The target was an ACT domain-containing protein from Pseudomonadota.

Target sequence: MSDCASFTVARFTVLAEAYPGLLSRVLEPFAKRDLTPDRLRAQREGEYLRVEIGLDAMPVEMLHLVAGNLGQIVGVLRVEAMEGRHIRLAA

Starting nanobody, numbered sequentially along the chain: QVQLVESGGGSVQAGGSLRLSCAASGSIDSLAIVGWFRQAPGKEREGVAALAIRSRRAYYANSVKGRFTVSLDNAKNTVYLQMNSLKPEDTALYYCAALELDFTDSDDSNDSVYWGQGTQVTVSA

All structures and effects described here are model predictions, and none has been checked by experiment.

The first trial made G35Y in CDR1. With this mutation in place, the binder was predicted to hold the target far more loosely. G35 had only grazed target I87, and the tyrosine variant could not be placed on the target with confidence. Glycine has no side chain, so a likely explanation is that the site lacked room for an aromatic ring.

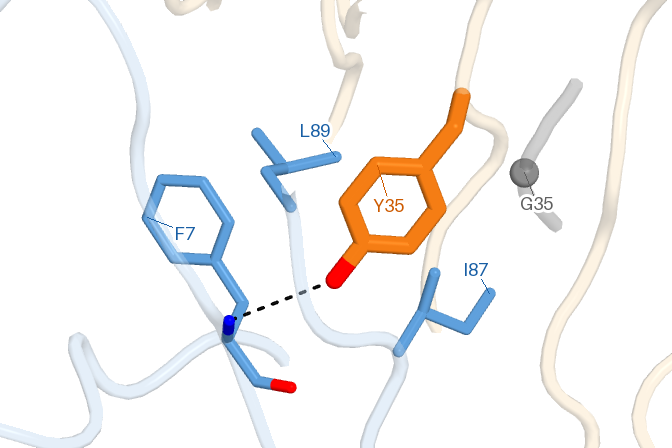
Binder mutation G35Y near target F7, I87 and L89, with the old residue in gray, the new in orange and the target's residues in blue. Dashes in these pictures mark polar contacts in a single prediction; only those that persist from model to model count as bonds in the text.

The second trial combined Y59Q in CDR2 with D102E and V113N in CDR3. The predicted effect on binding, judged against the incumbent (the best design so far), was a large reduction. Y59 had rested against target F7 and V113 against target R85, while D102 had brushed target R11. No reliable complex emerged. Replacing a ring and a nonpolar side chain with amides may have weakened packing, but the mutations could not be judged separately.

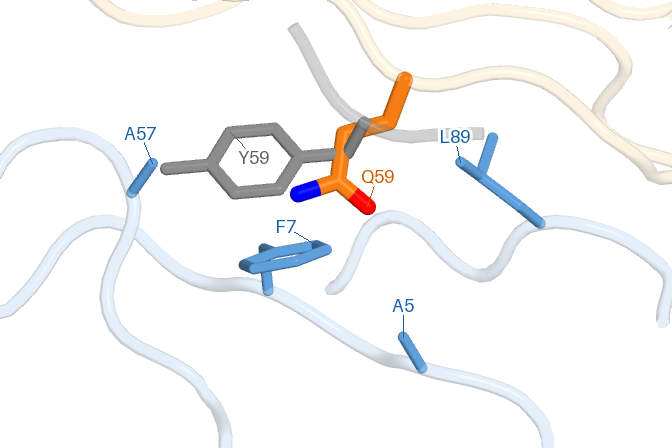
Binder mutation Y59Q with target A5, F7, A57 and L89.

Making L101R in CDR3 raised predicted binding sharply. Leucine had lain against target D56 without offering anything to its negative charge. Arginine kept that contact and added a salt bridge, and binder R54 gained a hydrogen bond to the backbone of target D38. Pairing the exposed acid with a positive side chain probably accounted for much of the gain. This variant became the incumbent.

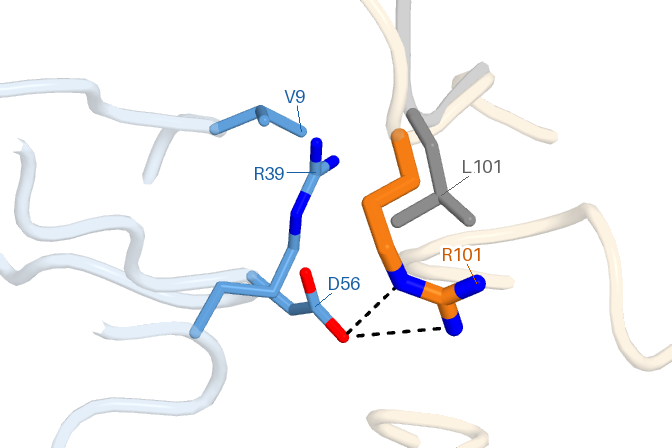
Binder mutation L101R with target V9, R39 and D56.

The variant carrying A50Y in CDR2 with E100F and R101K in CDR3 seemed, in the model, to bind far less strongly than the incumbent. A50 had been in slight contact with target L89 and E100 with target V9, and R101 had bridged to target D56. The variant had no dependable binding geometry. Lysine preserved the charge but has a shorter reach than arginine, and either new ring could have caused crowding, so the cause remained open.

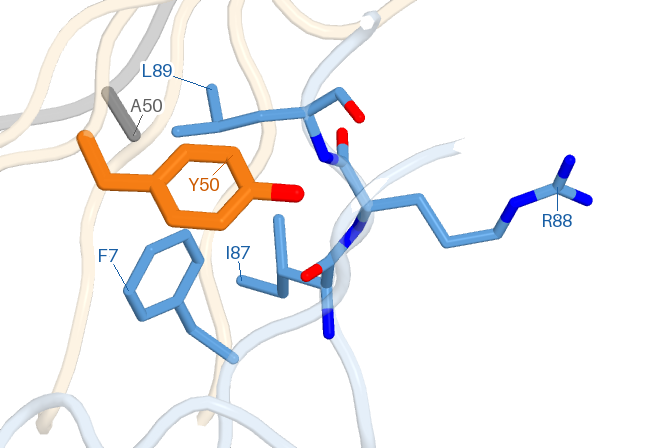
Binder mutation A50Y with target F7, I87, R88 and L89.

For R57L in CDR2 together with S109G and N110Y in CDR3, predicted binding deteriorated relative to the incumbent. R57 had just reached target M1, a contact that leucine did not keep. In the incumbent, as in the variant, binder positions 109 and 110 had no consistent partner on the target. These contacts did little to explain the loss.

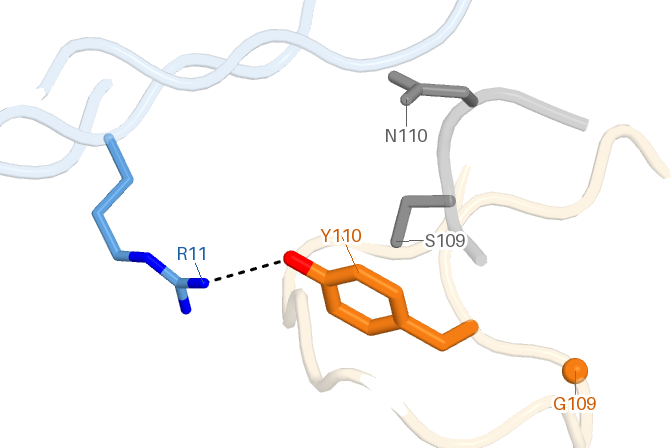
Binder mutations N110Y and S109G near target R11, with the old binder superimposed on the new pose.

Predicted binding after S112E in CDR3 was on par with that of the incumbent. The serine had made no lasting contact, and the glutamate only skimmed target R85. Despite the opposite charges, no salt bridge appeared, and the mutation was not kept.

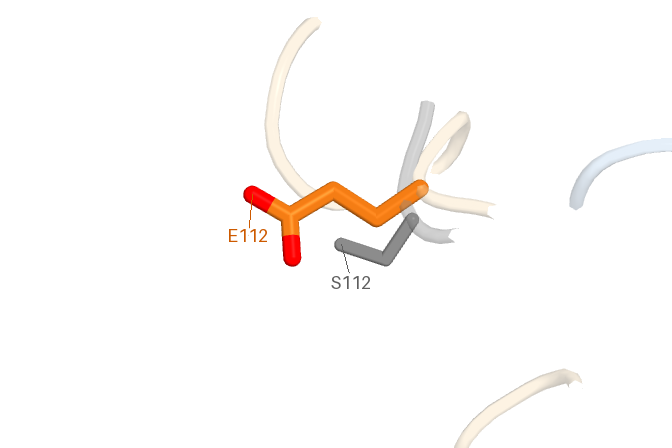
Binder mutation S112E, with no target residue close enough to be drawn.

Once A32L was introduced in CDR1, the binder was expected to bind much more loosely. A32 had sat against target D56, the partner of binder R101, and with leucine the complex could no longer be modelled confidently. A larger, branched side chain may have crowded the acid and its salt bridge.

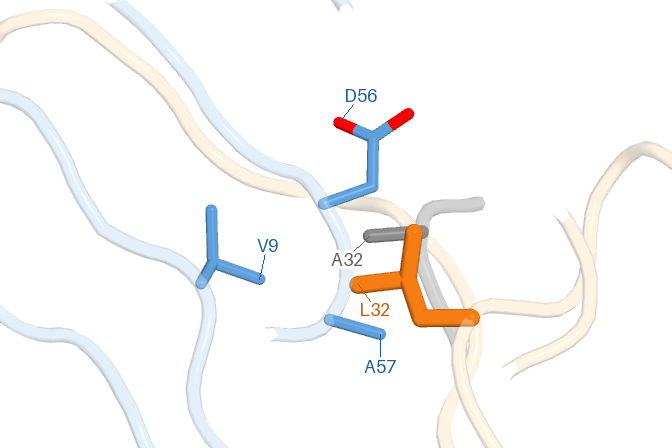
Binder mutation A32L with target V9, D56 and A57.

The computed effect of A52Y in CDR2 was a steep drop in binding. The alanine had lightly touched target A57, whereas the tyrosine variant gave no trustworthy pose. As at binder position 35, a faint contact from a small residue apparently did not mean that there was space to fill.

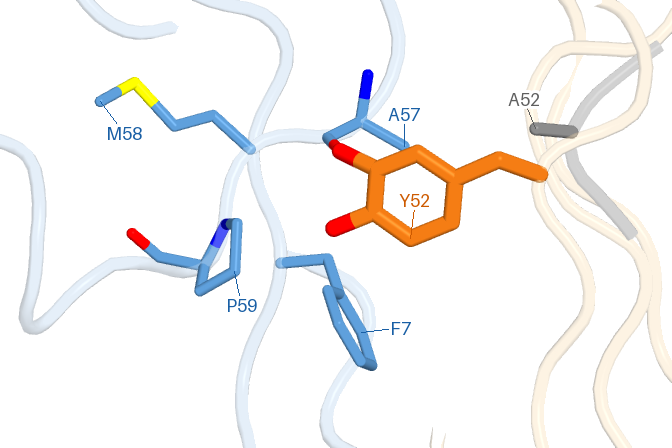
Binder mutation A52Y with target F7, A57, M58 and P59.

With L99F in CDR3, predicted binding went up. Leucine had contacted target V9, R85 and I87; phenylalanine kept R85 and I87 but lost V9. Elsewhere, binder I33 exchanged target D56 for F7, binder A61 met target L89, and binder N62 formed a backbone hydrogen bond with target A90. The benefit may have come from this resettling of the interface more than from the ring itself. The variant, which retained R101, became the incumbent.

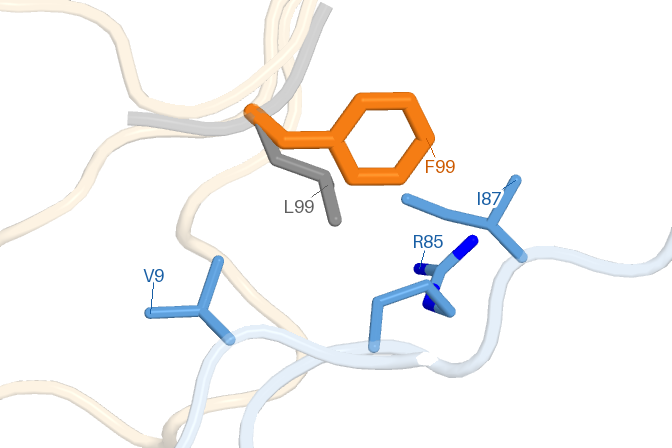
Binder mutation L99F with target V9, R85 and I87.

The F103I variant, altered in CDR3, appeared in the model to bind about as strongly as the incumbent. Phenylalanine had lain against target V9, M82 and E83, with a backbone hydrogen bond to target R11. Isoleucine lost that bond but kept the packing and extended it to target A10. A sizeable aliphatic side chain thus seemed able to stand in for the ring here. F103 was retained.

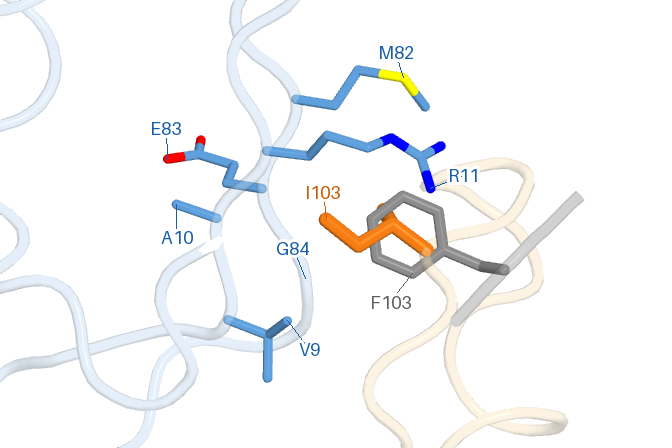
Binder mutation F103I with target V9, A10, R11, M82, E83 and G84.

For Y59N in CDR2, computed binding declined. Tyrosine had spanned target F7 and A57, whereas asparagine reached only F7, and binder A61 lost its contact with target L89. A short polar amide was probably a poor substitute for a broad ring on this nonpolar patch. The earlier combination containing Y59Q was consistent with that reading.

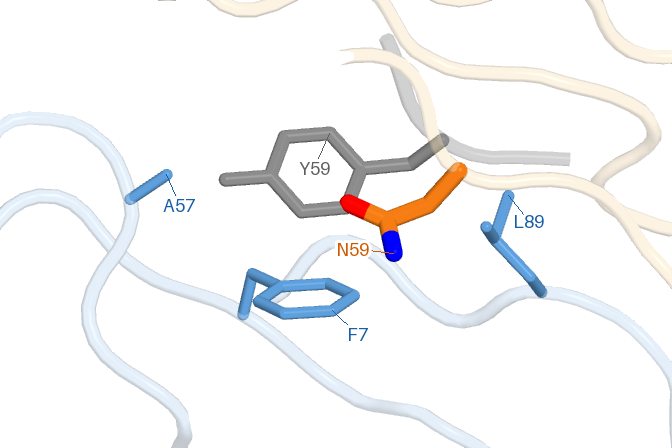
Binder mutation Y59N with target F7, A57 and L89.

Predicted binding after I33M in CDR1, the reversion F99L and V113M in CDR3 was better than that of the incumbent. M33 contacted target F7, A57 and I87, as isoleucine had, and M113 kept the contact with target R85. L99 regained target V9. Binder F37 now pressed against target I87, and binder S112 hydrogen-bonded to the backbone of target R85. Lost were the contacts of binder A50 with target F7 and binder A61 with target L89, and the backbone bond from binder N62 to target A90.

Flexible methionines may have allowed a closer fit around target R85 and I87, although no single mutation could be credited. All three were carried forward in the new incumbent.

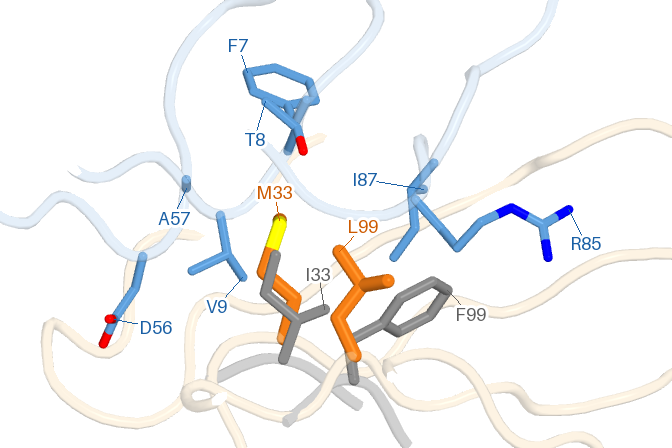
Binder mutations I33M and F99L with target F7, T8, V9, D56, A57, R85 and I87.

When M33F in CDR1, Y59T in CDR2 and S106P in CDR3 were adopted together, the binder was predicted to bind far more weakly. M33 and Y59 had shared target F7 and A57, with M33 also touching target I87, while S106 had no regular partner. The variant's position on the target was uncertain. A rigid ring at 33, the loss of the ring at 59 or a proline constraining the loop could each have been responsible.

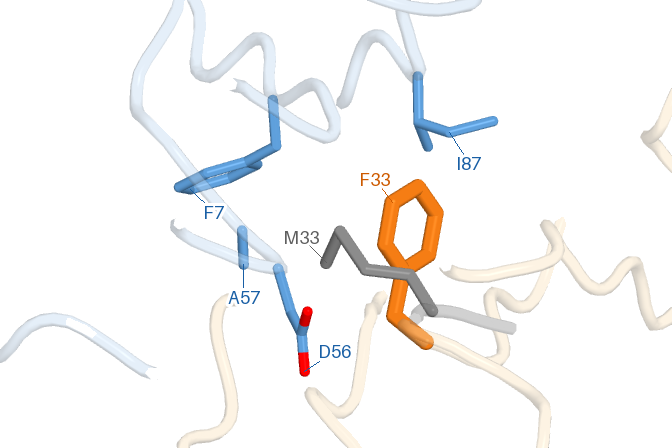
Binder mutation M33F with target F7, D56, A57 and I87.

The effect of G35N in CDR1 on modelled binding was a large reduction. Glycine's glancing contact with target I87 gave way to a complex that could not be resolved with confidence. Asparagine is much smaller than the tyrosine tried earlier, which suggested that the site had little room for a side chain, or that it depended on the backbone freedom of glycine.

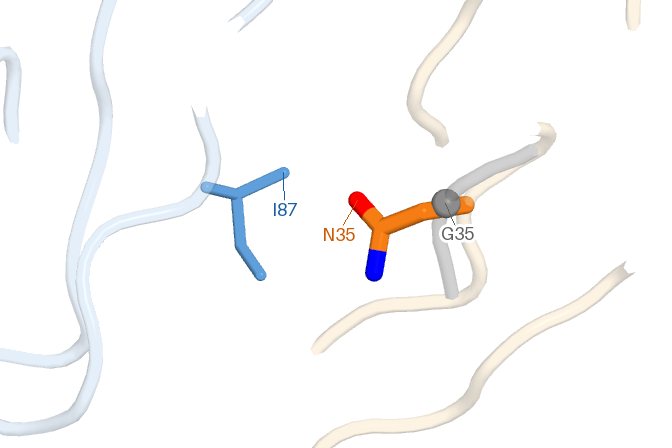
Binder mutation G35N with target I87.

Making E100N in CDR3 left predicted binding about where it was. Both side chains only grazed target V9, although binder F103 gained a backbone hydrogen bond to target R11. The negative charge at position 100 seemed to matter little, and the incumbent stood.

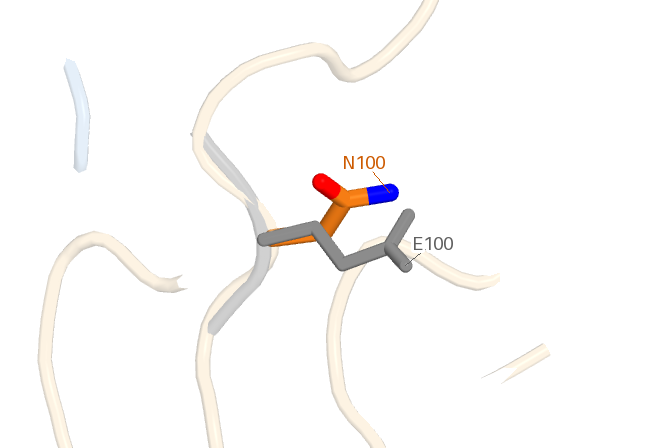
Binder mutation E100N, with no target residue near enough to be shown.

The F103V variant in CDR3 appeared, by prediction, to bind less strongly than the incumbent. Valine kept target V9, M82 and E83 but lost target G84. New contacts did not compensate: a backbone hydrogen bond to target R11, binder R54 against target D38, and a salt bridge between binder D111 and target R85. Since isoleucine had been tolerated in an earlier incumbent, valine may simply have been too small to cover this patch.

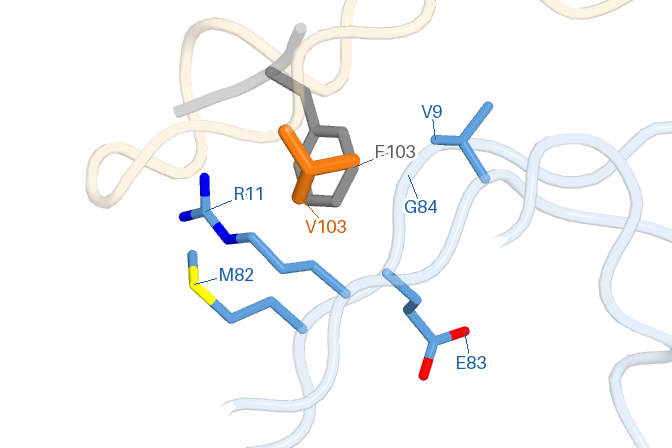
Binder mutation F103V with target V9, R11, M82, E83 and G84.

For M113E in CDR3, predicted binding remained essentially unchanged. Methionine had leaned on target R85, but glutamate made no persistent contact, and the hydrogen bond from binder S112 to the backbone of that arginine disappeared. Neither interaction therefore seemed essential, and an acid again failed to pair with target R85. M113 was kept.

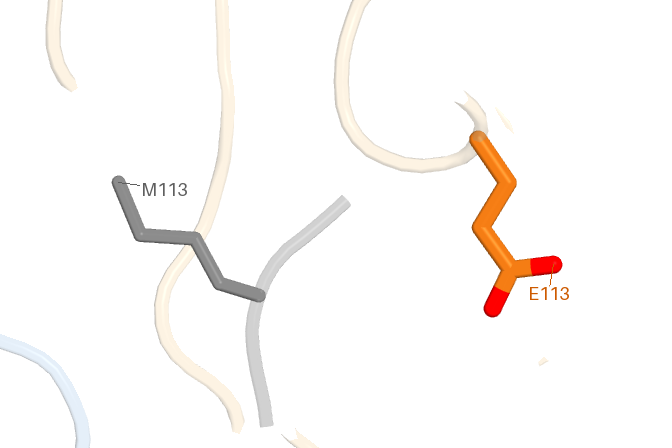
Binder mutation M113E, with the old binder superimposed on the new pose and no target residue close enough to be drawn.

Computed binding after R54Y in CDR2 was level with that of the incumbent. Arginine's hydrogen bond to the backbone of target D38 was replaced by a light touch of tyrosine on target D56. That bond was apparently dispensable, which favored the salt bridge as the explanation for the earlier gain with L101R. The mutation was not adopted.

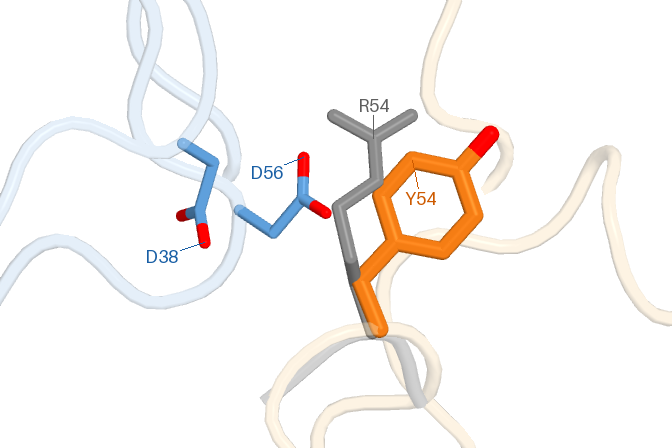
Binder mutation R54Y with target D38 and D56.

Once A32G in CDR1 was combined with D102N and F103I in CDR3, the binder was predicted to bind more loosely. Alanine's packing against target D56 dwindled to marginal contacts of glycine with target V9 and D56. Position 102 stayed disengaged, and I103 traded target G84 for A10. Binder M33 gained target D56 and binder M113 gained target I87. F103I alone had been neutral in an earlier background, so the missing methyl group at 32 was a plausible but unisolated cause.

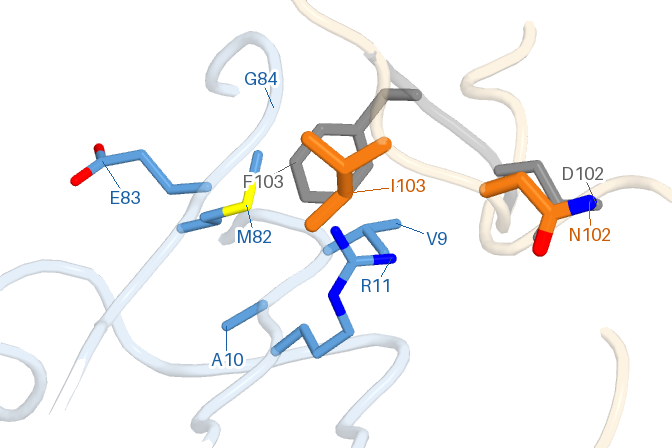
Binder mutations F103I and D102N with target V9, A10, R11, M82, E83 and G84.

The best design overall came from the twelfth trial and differed from the start by I33M, L101R and V113M. It had a confidently modelled interface and was predicted to bind far better than the starting nanobody.

Final sequence: QVQLVESGGGSVQAGGSLRLSCAASGSIDSLAMVGWFRQAPGKEREGVAALAIRSRRAYYANSVKGRFTVSLDNAKNTVYLQMNSLKPEDTALYYCAALERDFTDSDDSNDSMYWGQGTQVTVSA

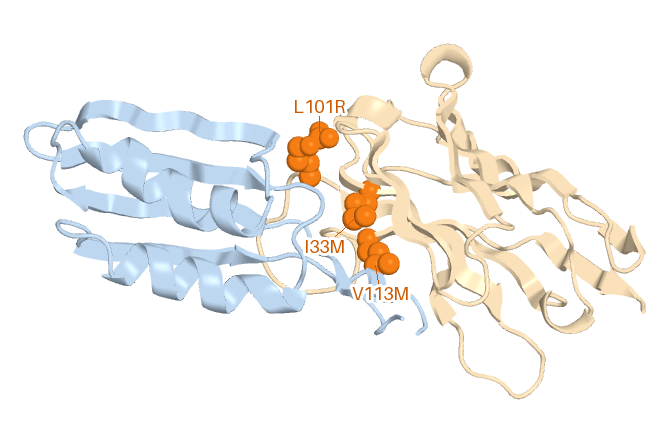
The whole final complex, with the target in pale blue, the binder in pale orange and the side chains that differ from the start as orange spheres.

For this target, the predictions favored a positive charge facing target D56, supplied by binder R101, amid largely nonpolar packing. Target F7 and A57 were best covered by the ring of binder Y59 and an aliphatic side chain such as M33, which also met target I87. Binder position 99 suited a hydrophobic residue against target R85 and I87, either leucine or phenylalanine depending on its neighbors. Position 103 favored a hydrophobic side chain larger than valine against target V9, M82 and E83. Framework residues completed the modelled interface but were never varied: binder F37 met target I87, and binder E46, G47, A61 and N62 met the target's terminal A90 and A91.

The predictions also favored keeping binder A32, G35 and A52 small, and disfavored shortening Y59 to a polar amide. Binder positions 54, 100, 112 and 113 tolerated the single mutations tried, but glutamates placed near target R85 brought no expected gain in binding.